# Nanobody substitutions at a helix-and-loop surface of a DUF952 protein

The site on this bacterial DUF952 domain-containing protein posed a mixed chemical problem. Nonpolar side chains lay among histidines, charged residues and exposed backbone, so a nanobody had to cover greasy surface while replacing the hydrogen bonds that buried polar groups would otherwise make with water.

Target sequence: MIYHDTSAAEWKAAQEKGQYEAASLPLEGFIHASADARQTEGVLQRYFAGQPNLVKLHIDESKLTHELKWELAPSVNEEFPHIYGPINLDAVVKVEPV

Starting nanobody (VHH): QVQLVESGGALVQPGGSLRLSCAASGFTFSYFSFRWYRQAPGKEREWVALISYFLGTTSYEDSVKGRFTISRDDARNTVYLQMNSLKPEDTAVYYCAKISLSPTDDDFLSWGQGTQVTVSS

Structure prediction before any mutation:
């Protein structure tokens, strides 16, 4: 199970479109995700500070239709999951309000 | 190179209005979210407003809600802060910040140099 924080508005748009895409996808080639609750909470507290209406996507990595790579984030010297394509909606098994 | 240049800061009377601008260059503006921060003398820098790249969704610190409006013009690569009903408490250096796409970056905020707003009684 891996995790991705996003806005409720972005998640709603993904449901209408039929897949989820983040701004990082066209620019970096992948979507940033987190391995566990500790990595996710660190992202929420620091990066998303001040943003309302967030949701946490619980992603079953076995259901992903695009490549998942575990890559080093040099700033924290820790591997993070990166999804190299849009997230298919059926891989999202839970949507949790933050 | 990422550059953010704030302008529009001035001396204004209580109850007055100002519009701050943040001109951005060196990156693809439409993909990024932005924040305004402010720092009063002797205080820590605090966030004021945020505008998301996604649909222009906005968020505000409680003390400015209803008085301040953040907006963006993607065609002009510019972020604005419209400040109405200004109070002496709003006196500060106002900073524009760009939010990185990588949540694990140490320096996930890129800053401008700031613009001074002074509200004198």
């Amino acid at each position: 199970m891996i995790y991705h924080d996003t806005s409720a508005a972005e998640w709603k748009a993904a449901q209408e479109k039929g897949q989820y895409e983040a701004a990082s996808l066209p620019l970096e080639g992948f979507i940033h995700a987190s391995a566990d609750a500790r990595q996710t909470e660190g992202v929420l507290q620091r990066y998303f500070a001040g943003q309302p209406n967030l949701v946490k996507l619980h992603i079953d990595e076995s259901k992903l239709t695009h490549e998942l790579k575990w890559e080093l984030a040099p700033s924290v010297n820790e591997e993070f999951p990166h999804i190299y394509g849009p997230i298919n909606l059926d891989a999202v098994v839970k949507v949790e309000p933050v | 190179q990422v550059q953010l240049v704030e302008s529009g800061g001035a001396l204004v009377q209580p109850g007055g209005s100002l519009r701050l601008s943040c001109a951005a260059s060196g990156f693809t503006f439409s993909y990024f979210s932005f924040r305004w921060y402010r720092q009063a003398p002797g205080k820590e820098r605090e966030w004021v407003a945020l505008i998301s790249y996604f649909l222009g969704t906005t968020s505000y610190e409680d003390s400015v809600k209803g008085r301040f409006t953040i907006s963006r013009d993607d065609a002009r690569n510019t972020v604005y802060l419209q400040m109405n009903s200004l109070k002496p408490e709003d006196t500060a250096v106002y900073y524009c910040a760009k939010i990185s796409l990588s949540p694990t970056d140490d320096d996930f905020l890129s800053w401008g140099q700031g613009t001074q707003v002074t509200v004198s009684s």

All structures and changes in binding described here were computational predictions, not experimental observations. Each variant was built on and compared with the reference, the best design up to that point. Numbering ran sequentially along each chain, with no antibody scheme, and all substitutions were in the nanobody.

## CDR3 and CDR1

D106K, in CDR3, left the modelled interaction essentially unchanged. The aspartate had rested against target S75 and made a backbone hydrogen bond to target R46. Lysine made backbone bonds to both, while nanobody P103 lost its own to R46. The starting design remained the reference.

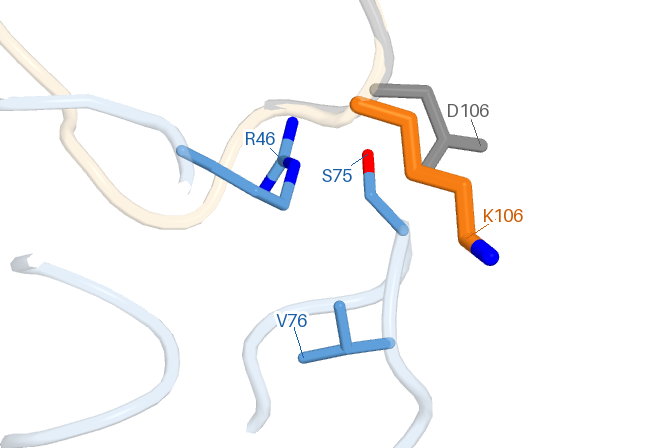
D106K beside target R46, S75 and V76, with the old side chain in gray, the new one in orange and target residues in blue. The close-ups each come from a single predicted structure, whose polar contacts are dashed; only those that persist from model to model count as bonds in the text.

R35M, in CDR1, made the modelled interaction far weaker. Arginine had hydrogen-bonded to the backbone of target Y47 and A49, whereas the methionine variant could not be placed reliably. A methionine side chain cannot donate such bonds, which probably accounted for the loss.

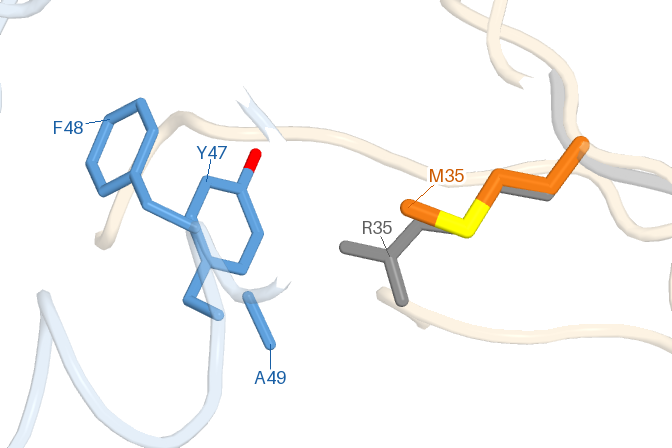
R35M laid onto the reference pose, near target Y47, F48 and A49.

With D105Y in CDR3, the predicted interaction also weakened sharply. The aspartate had made a backbone hydrogen bond to target R46, and no dependable binding mode emerged with tyrosine. Since tyrosine has the same backbone groups, its bulk or the missing charge may have disturbed the loop.

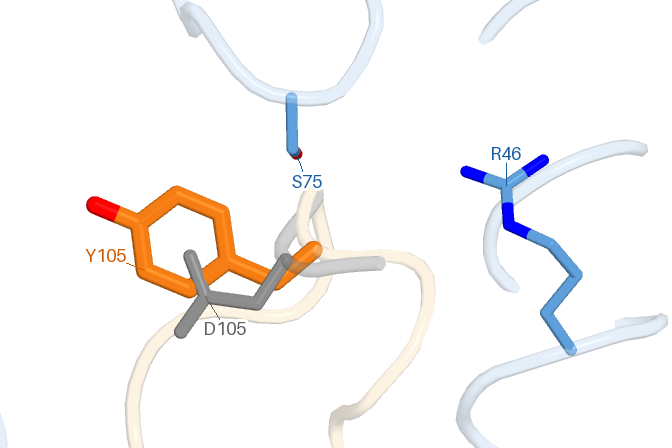
D105Y with target R46 and S75.

Combining Y31L in CDR1 with P103S in CDR3 gave a much weaker modelled interaction. Y31 had lain against target P26 and L27, while P103 had touched target H32, V43 and Y47 and made a backbone bond to R46. The variant's placement was uncertain, and this comparison could not apportion the loss.

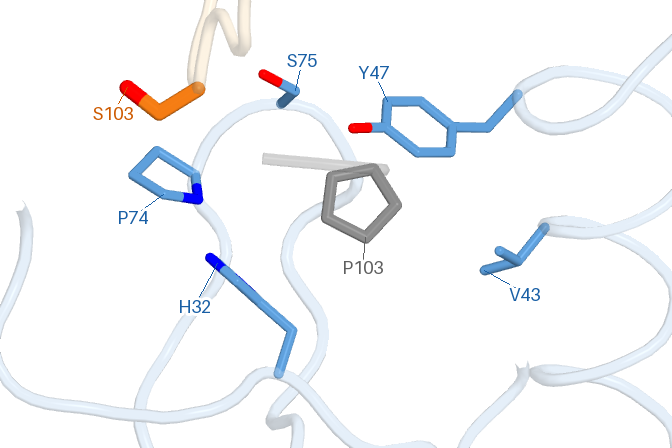
P103S superimposed on the reference pose, with target H32, V43 and Y47.

I99M, in CDR3, strengthened the modelled interaction and was carried forward. Both side chains packed against target Y47, and nanobody P103 lost its backbone bond to target R46. Flexible, unbranched methionine may have fitted the aromatic ring better, although the contacts alone did not explain the gain.

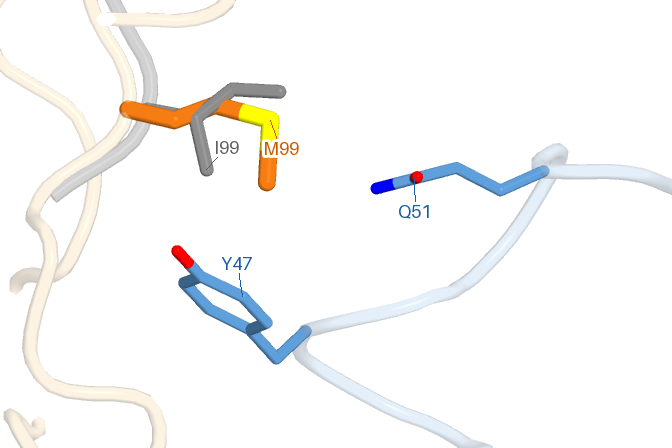
I99M beside target Y47 and Q51.

## CDR1 against target L27

F32Y made no appreciable difference to the modelled interaction and was not retained. Either ring lay against target L27, suggesting that the added hydroxyl was tolerated but found no useful partner.

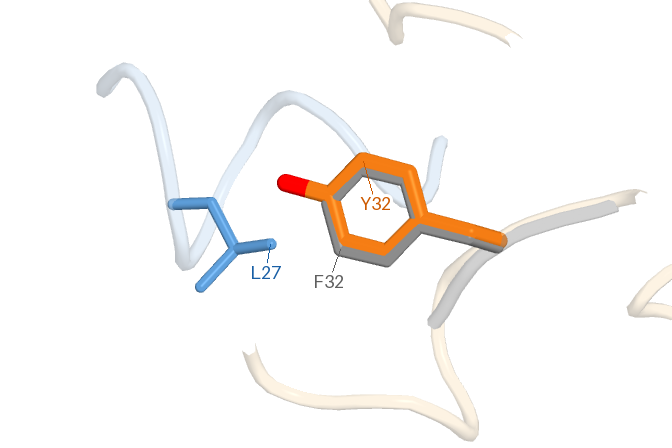
F32Y next to target L27.

Y31L alone left the predicted interaction far weaker. Tyrosine had contacted target L27 in the reference, and leucine yielded no reliable complex. A broad aromatic face apparently suited this helical surface better than a branched aliphatic group. Y31L could therefore have accounted for the earlier paired loss, leaving the effect of P103S unknown.

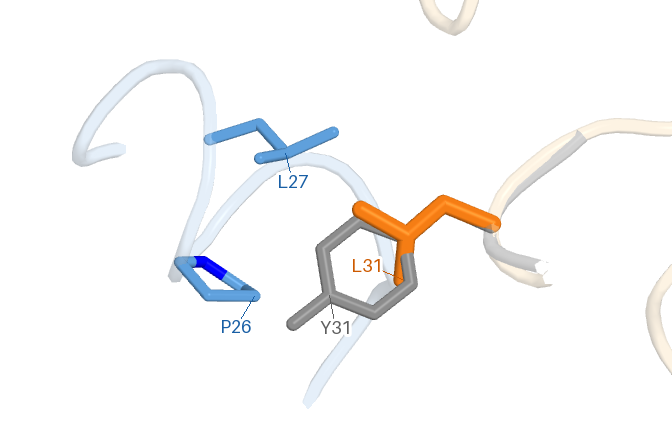
Y31L overlaid on the reference pose, beside target P26 and L27.

## The CDR3 tip and the CDR2 aromatics

The modelled interaction became stronger with T104E, which joined I99M in the reference. Threonine had touched target A73 and F80 and made a backbone bond to S75. Glutamate hydrogen-bonded to target H32 and H82, packed against both and F80, and made a backbone bond to R46. Its longer reach and carboxylate plausibly suited the histidines, which can donate hydrogen bonds. Nearby, nanobody D105 exchanged its backbone bond to target R46 for a hydrogen bond to S75, and nanobody D106 stopped packing against that serine.

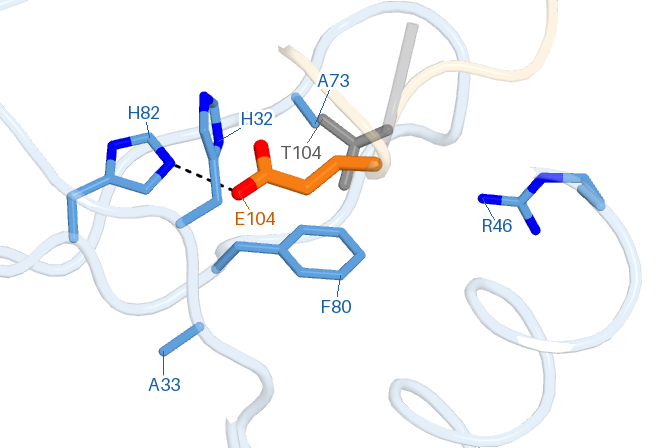
T104E among target H32, R46, A73, F80 and H82.

F54W, in CDR2, weakened the computed interaction. Phenylalanine had covered target A9 and E10. Tryptophan also reached A13 on the same helix, and nanobody Y53 gained packing against target E10. These added contacts did not explain the decline, though the larger ring may have fitted less comfortably.

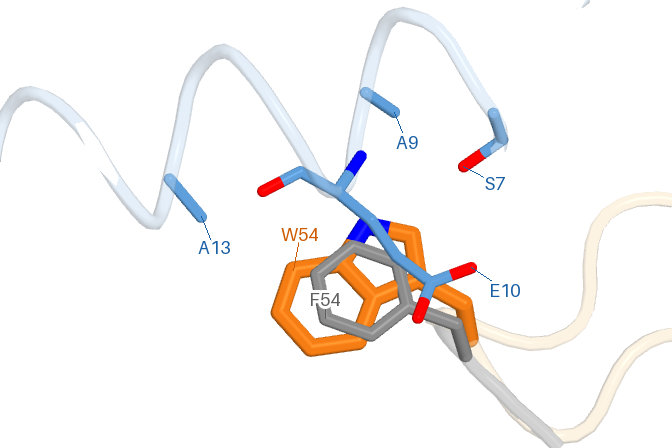
F54W with target S7, A9, E10 and A13.

At the CDR3 tip, P103W likewise produced a weaker modelled interaction. Tryptophan preserved proline's contacts with target H32, V43 and Y47 and the backbone bond to R46 present in this reference, adding target H4, D5, A33 and F48. Nanobody E104 also reached target A73. Crowding, or loss of proline's backbone restraint, may have outweighed the extra coverage.

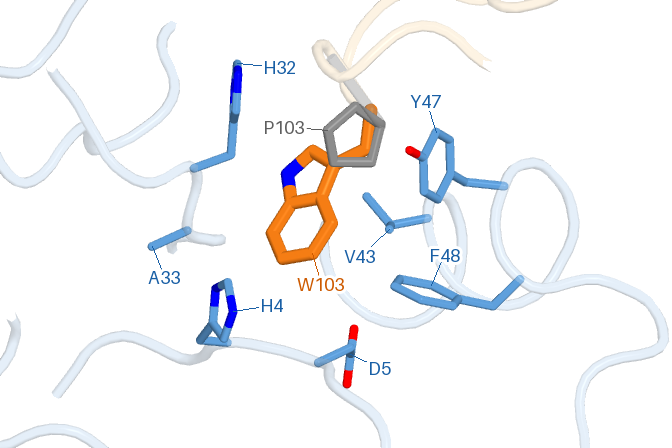
P103W among target H4, D5, H32, V43, Y47 and F48.

Y53H, in CDR2, left the predicted interaction about level and was not kept. Histidine maintained the contact with target A23 but lacked tyrosine's hydrogen bond to target E10. That bond seemed to contribute little, perhaps because water could replace it.

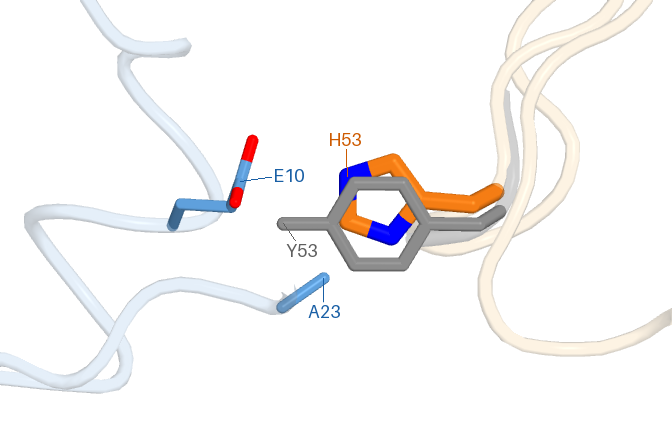
Y53H near target E10 and A23.

Nor did the modelled interaction shift appreciably with S102T in CDR3. Serine had only grazed target E28, H32 and Y47, whereas threonine, larger by a methyl group, packed against H32. Nanobody E104 also gained contact with target A73. These additions apparently mattered little, and the reference stood.

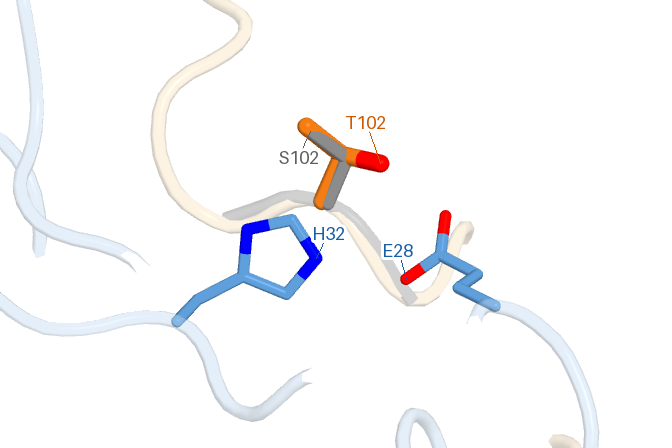
S102T beside target E28 and H32.

## Contacts across the three CDRs

Together, Y31W in CDR1 and S59Q in CDR2 weakened the modelled interaction. Tryptophan covered target P26 and L27 as tyrosine had, while glutamine traded serine's hydrogen bond to the target G50 backbone for contact with P52. Nanobody R35 lost its bond to target A49, and framework W47 lost contact with target G50. Disturbance along this target loop was a plausible cause, but neither substitution was tested alone.

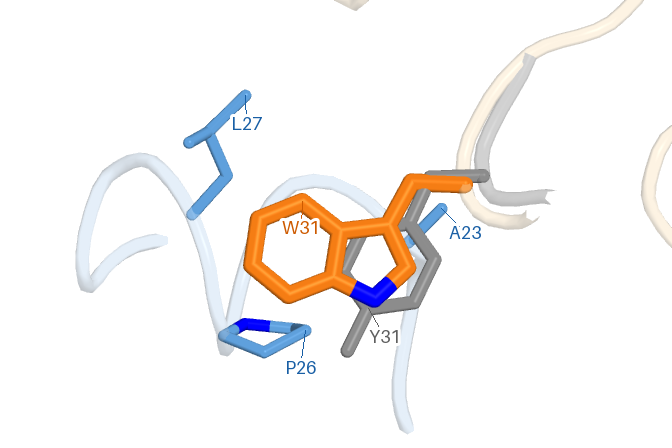
Y31W with target A23, P26 and L27.

The CDR3 pair P103Y and E104S made the computed interaction much weaker. Tyrosine added target H4 and F48 to proline's contacts. Serine retained the contact with target F80 and the backbone bond to R46 but reached neither H32 nor H82. Losing the histidine bonds may have compounded the cost of a large ring at 103, although the effects were not separated.

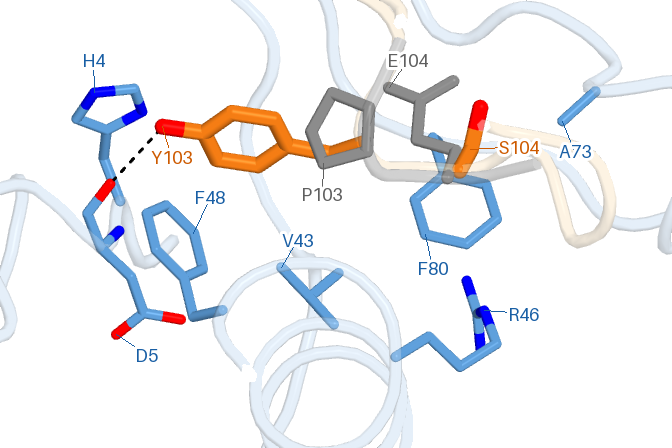
P103Y and E104S with target H4, V43, R46, F48 and F80.

A weaker modelled interaction also followed L101S with P103F. Leucine had packed against target A23, S24 and L27 and made a backbone bond to H32. Serine kept only S24 and hydrogen-bonded to target E28. Phenylalanine added target H4 and F48 but lost the backbone bond to R46. Reduced nonpolar coverage at 101, replacement of the proline, or both could have been responsible.

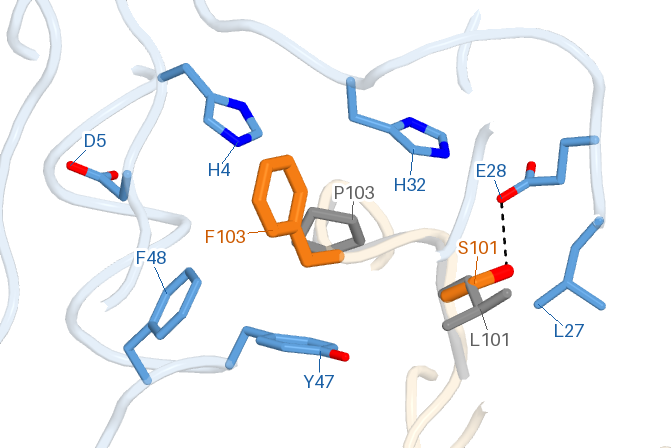
L101S and P103F with target H4, L27, E28, H32, Y47 and F48.

F54L in CDR2 and F108L in CDR3 together weakened the predicted interaction greatly. L54 made no persistent contact where phenylalanine had met target A9 and E10, while L108 still touched target R46 and Y47. Nanobody L101, E104 and D105 lost hydrogen bonds to target H32, R46 and S75, respectively. In exchange, nanobody Y53 bonded to the target A23 backbone, and E104 gained contacts with target A73 and S75. The smaller side chains may have let the loops settle differently, but neither could be singled out.

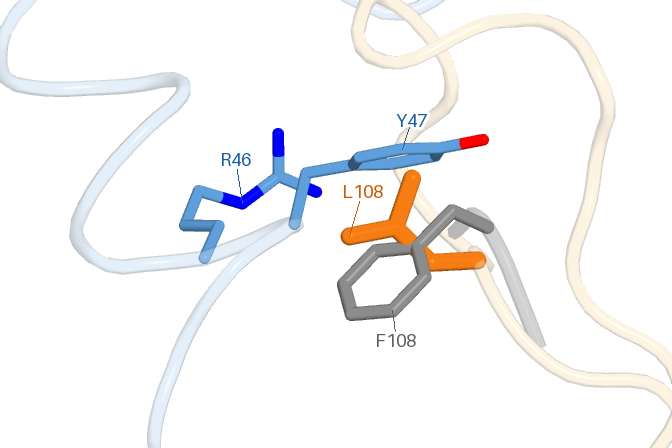
F108L against target R46 and Y47.

Tested again on the reference carrying M99 and E104, F32Y left the modelled interaction much as it was. Both CDR1 rings again contacted target L27, and phenylalanine was retained.

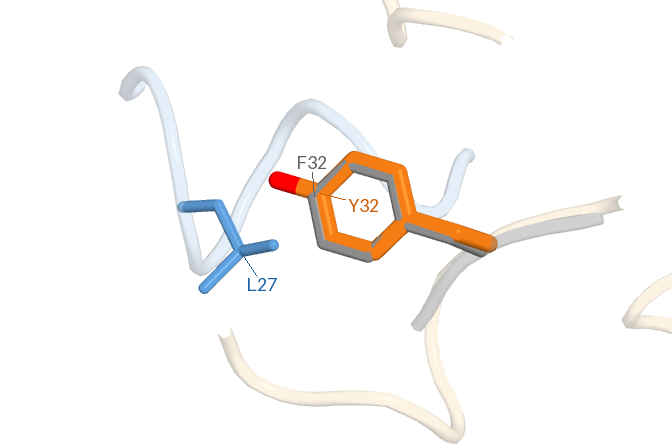
F32Y alongside target L27.

L55D in CDR2 combined with D106K in CDR3 strengthened the modelled interaction, and both were kept. Position 55 only brushed target A9 before and after. In this reference D106 had formed a salt bridge with target R46. Lysine packed against that arginine instead, preserving the contact with target V76 and the backbone bond to S75. Nanobody Y53, T57 and E104 gained packing against target E10, P52 and A73, respectively, while nanobody D105 lost its bond to target S75. A small resettling of the interface may have helped. D106K alone had been neutral, but in a different background, so the gain could not be assigned to either substitution.

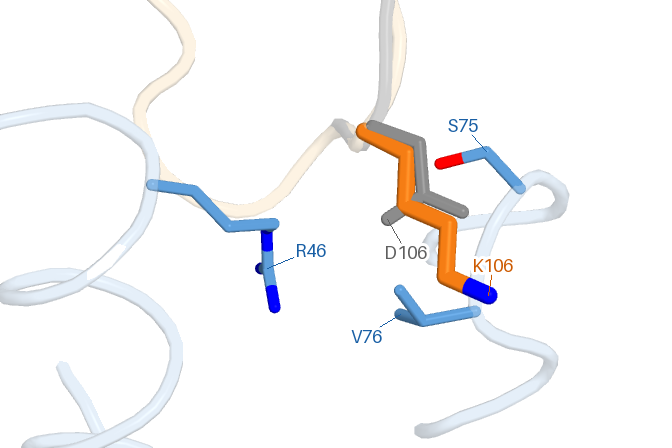
D106K near target R46, S75 and V76.

## The whole interface

The best design carried L55D, I99M, T104E and D106K. Its modelled interaction was far stronger than that of the starting nanobody, and its interface was predicted with confidence.

Final nanobody: QVQLVESGGALVQPGGSLRLSCAASGFTFSYFSFRWYRQAPGKEREWVALISYFDGTTSYEDSVKGRFTISRDDARNTVYLQMNSLKPEDTAVYYCAKMSLSPEDKDFLSWGQGTQVTVSS

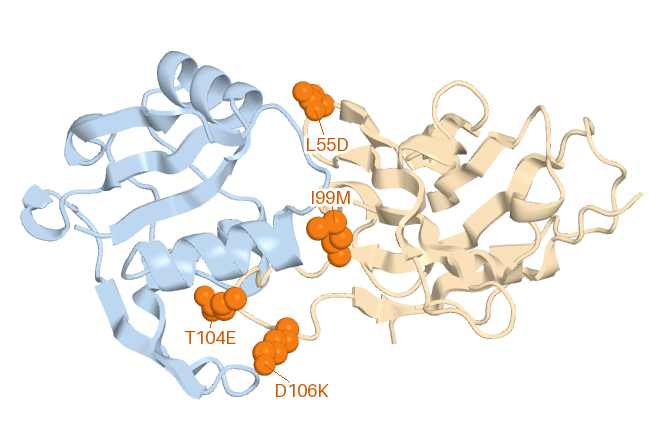
The final complex, with the target in pale blue, the nanobody in pale orange and side chains that differ from the start as orange spheres.

Against this target, the predictions favored a CDR3 with methionine at 99 against target Y47, compact proline at 103, and glutamate at 104 reaching target H32 and H82. Elsewhere they favored tyrosine at 31 over target P26 and L27, arginine at 35 donating hydrogen bonds to target backbone, and phenylalanine at 54 against the helix bearing target A9 and E10. Support for nanobody L101, F108, S59 and the D55 and K106 combination came only from paired substitutions. Nanobody positions 32, 53 and 102 tolerated the conservative changes tried.

The predictions argued against leucine at 31, methionine at 35, tryptophan at 54, large aromatic rings at 103, and tyrosine in place of aspartate at 105. They favored matched polar partners and fitting side-chain shapes over simply touching more of the target.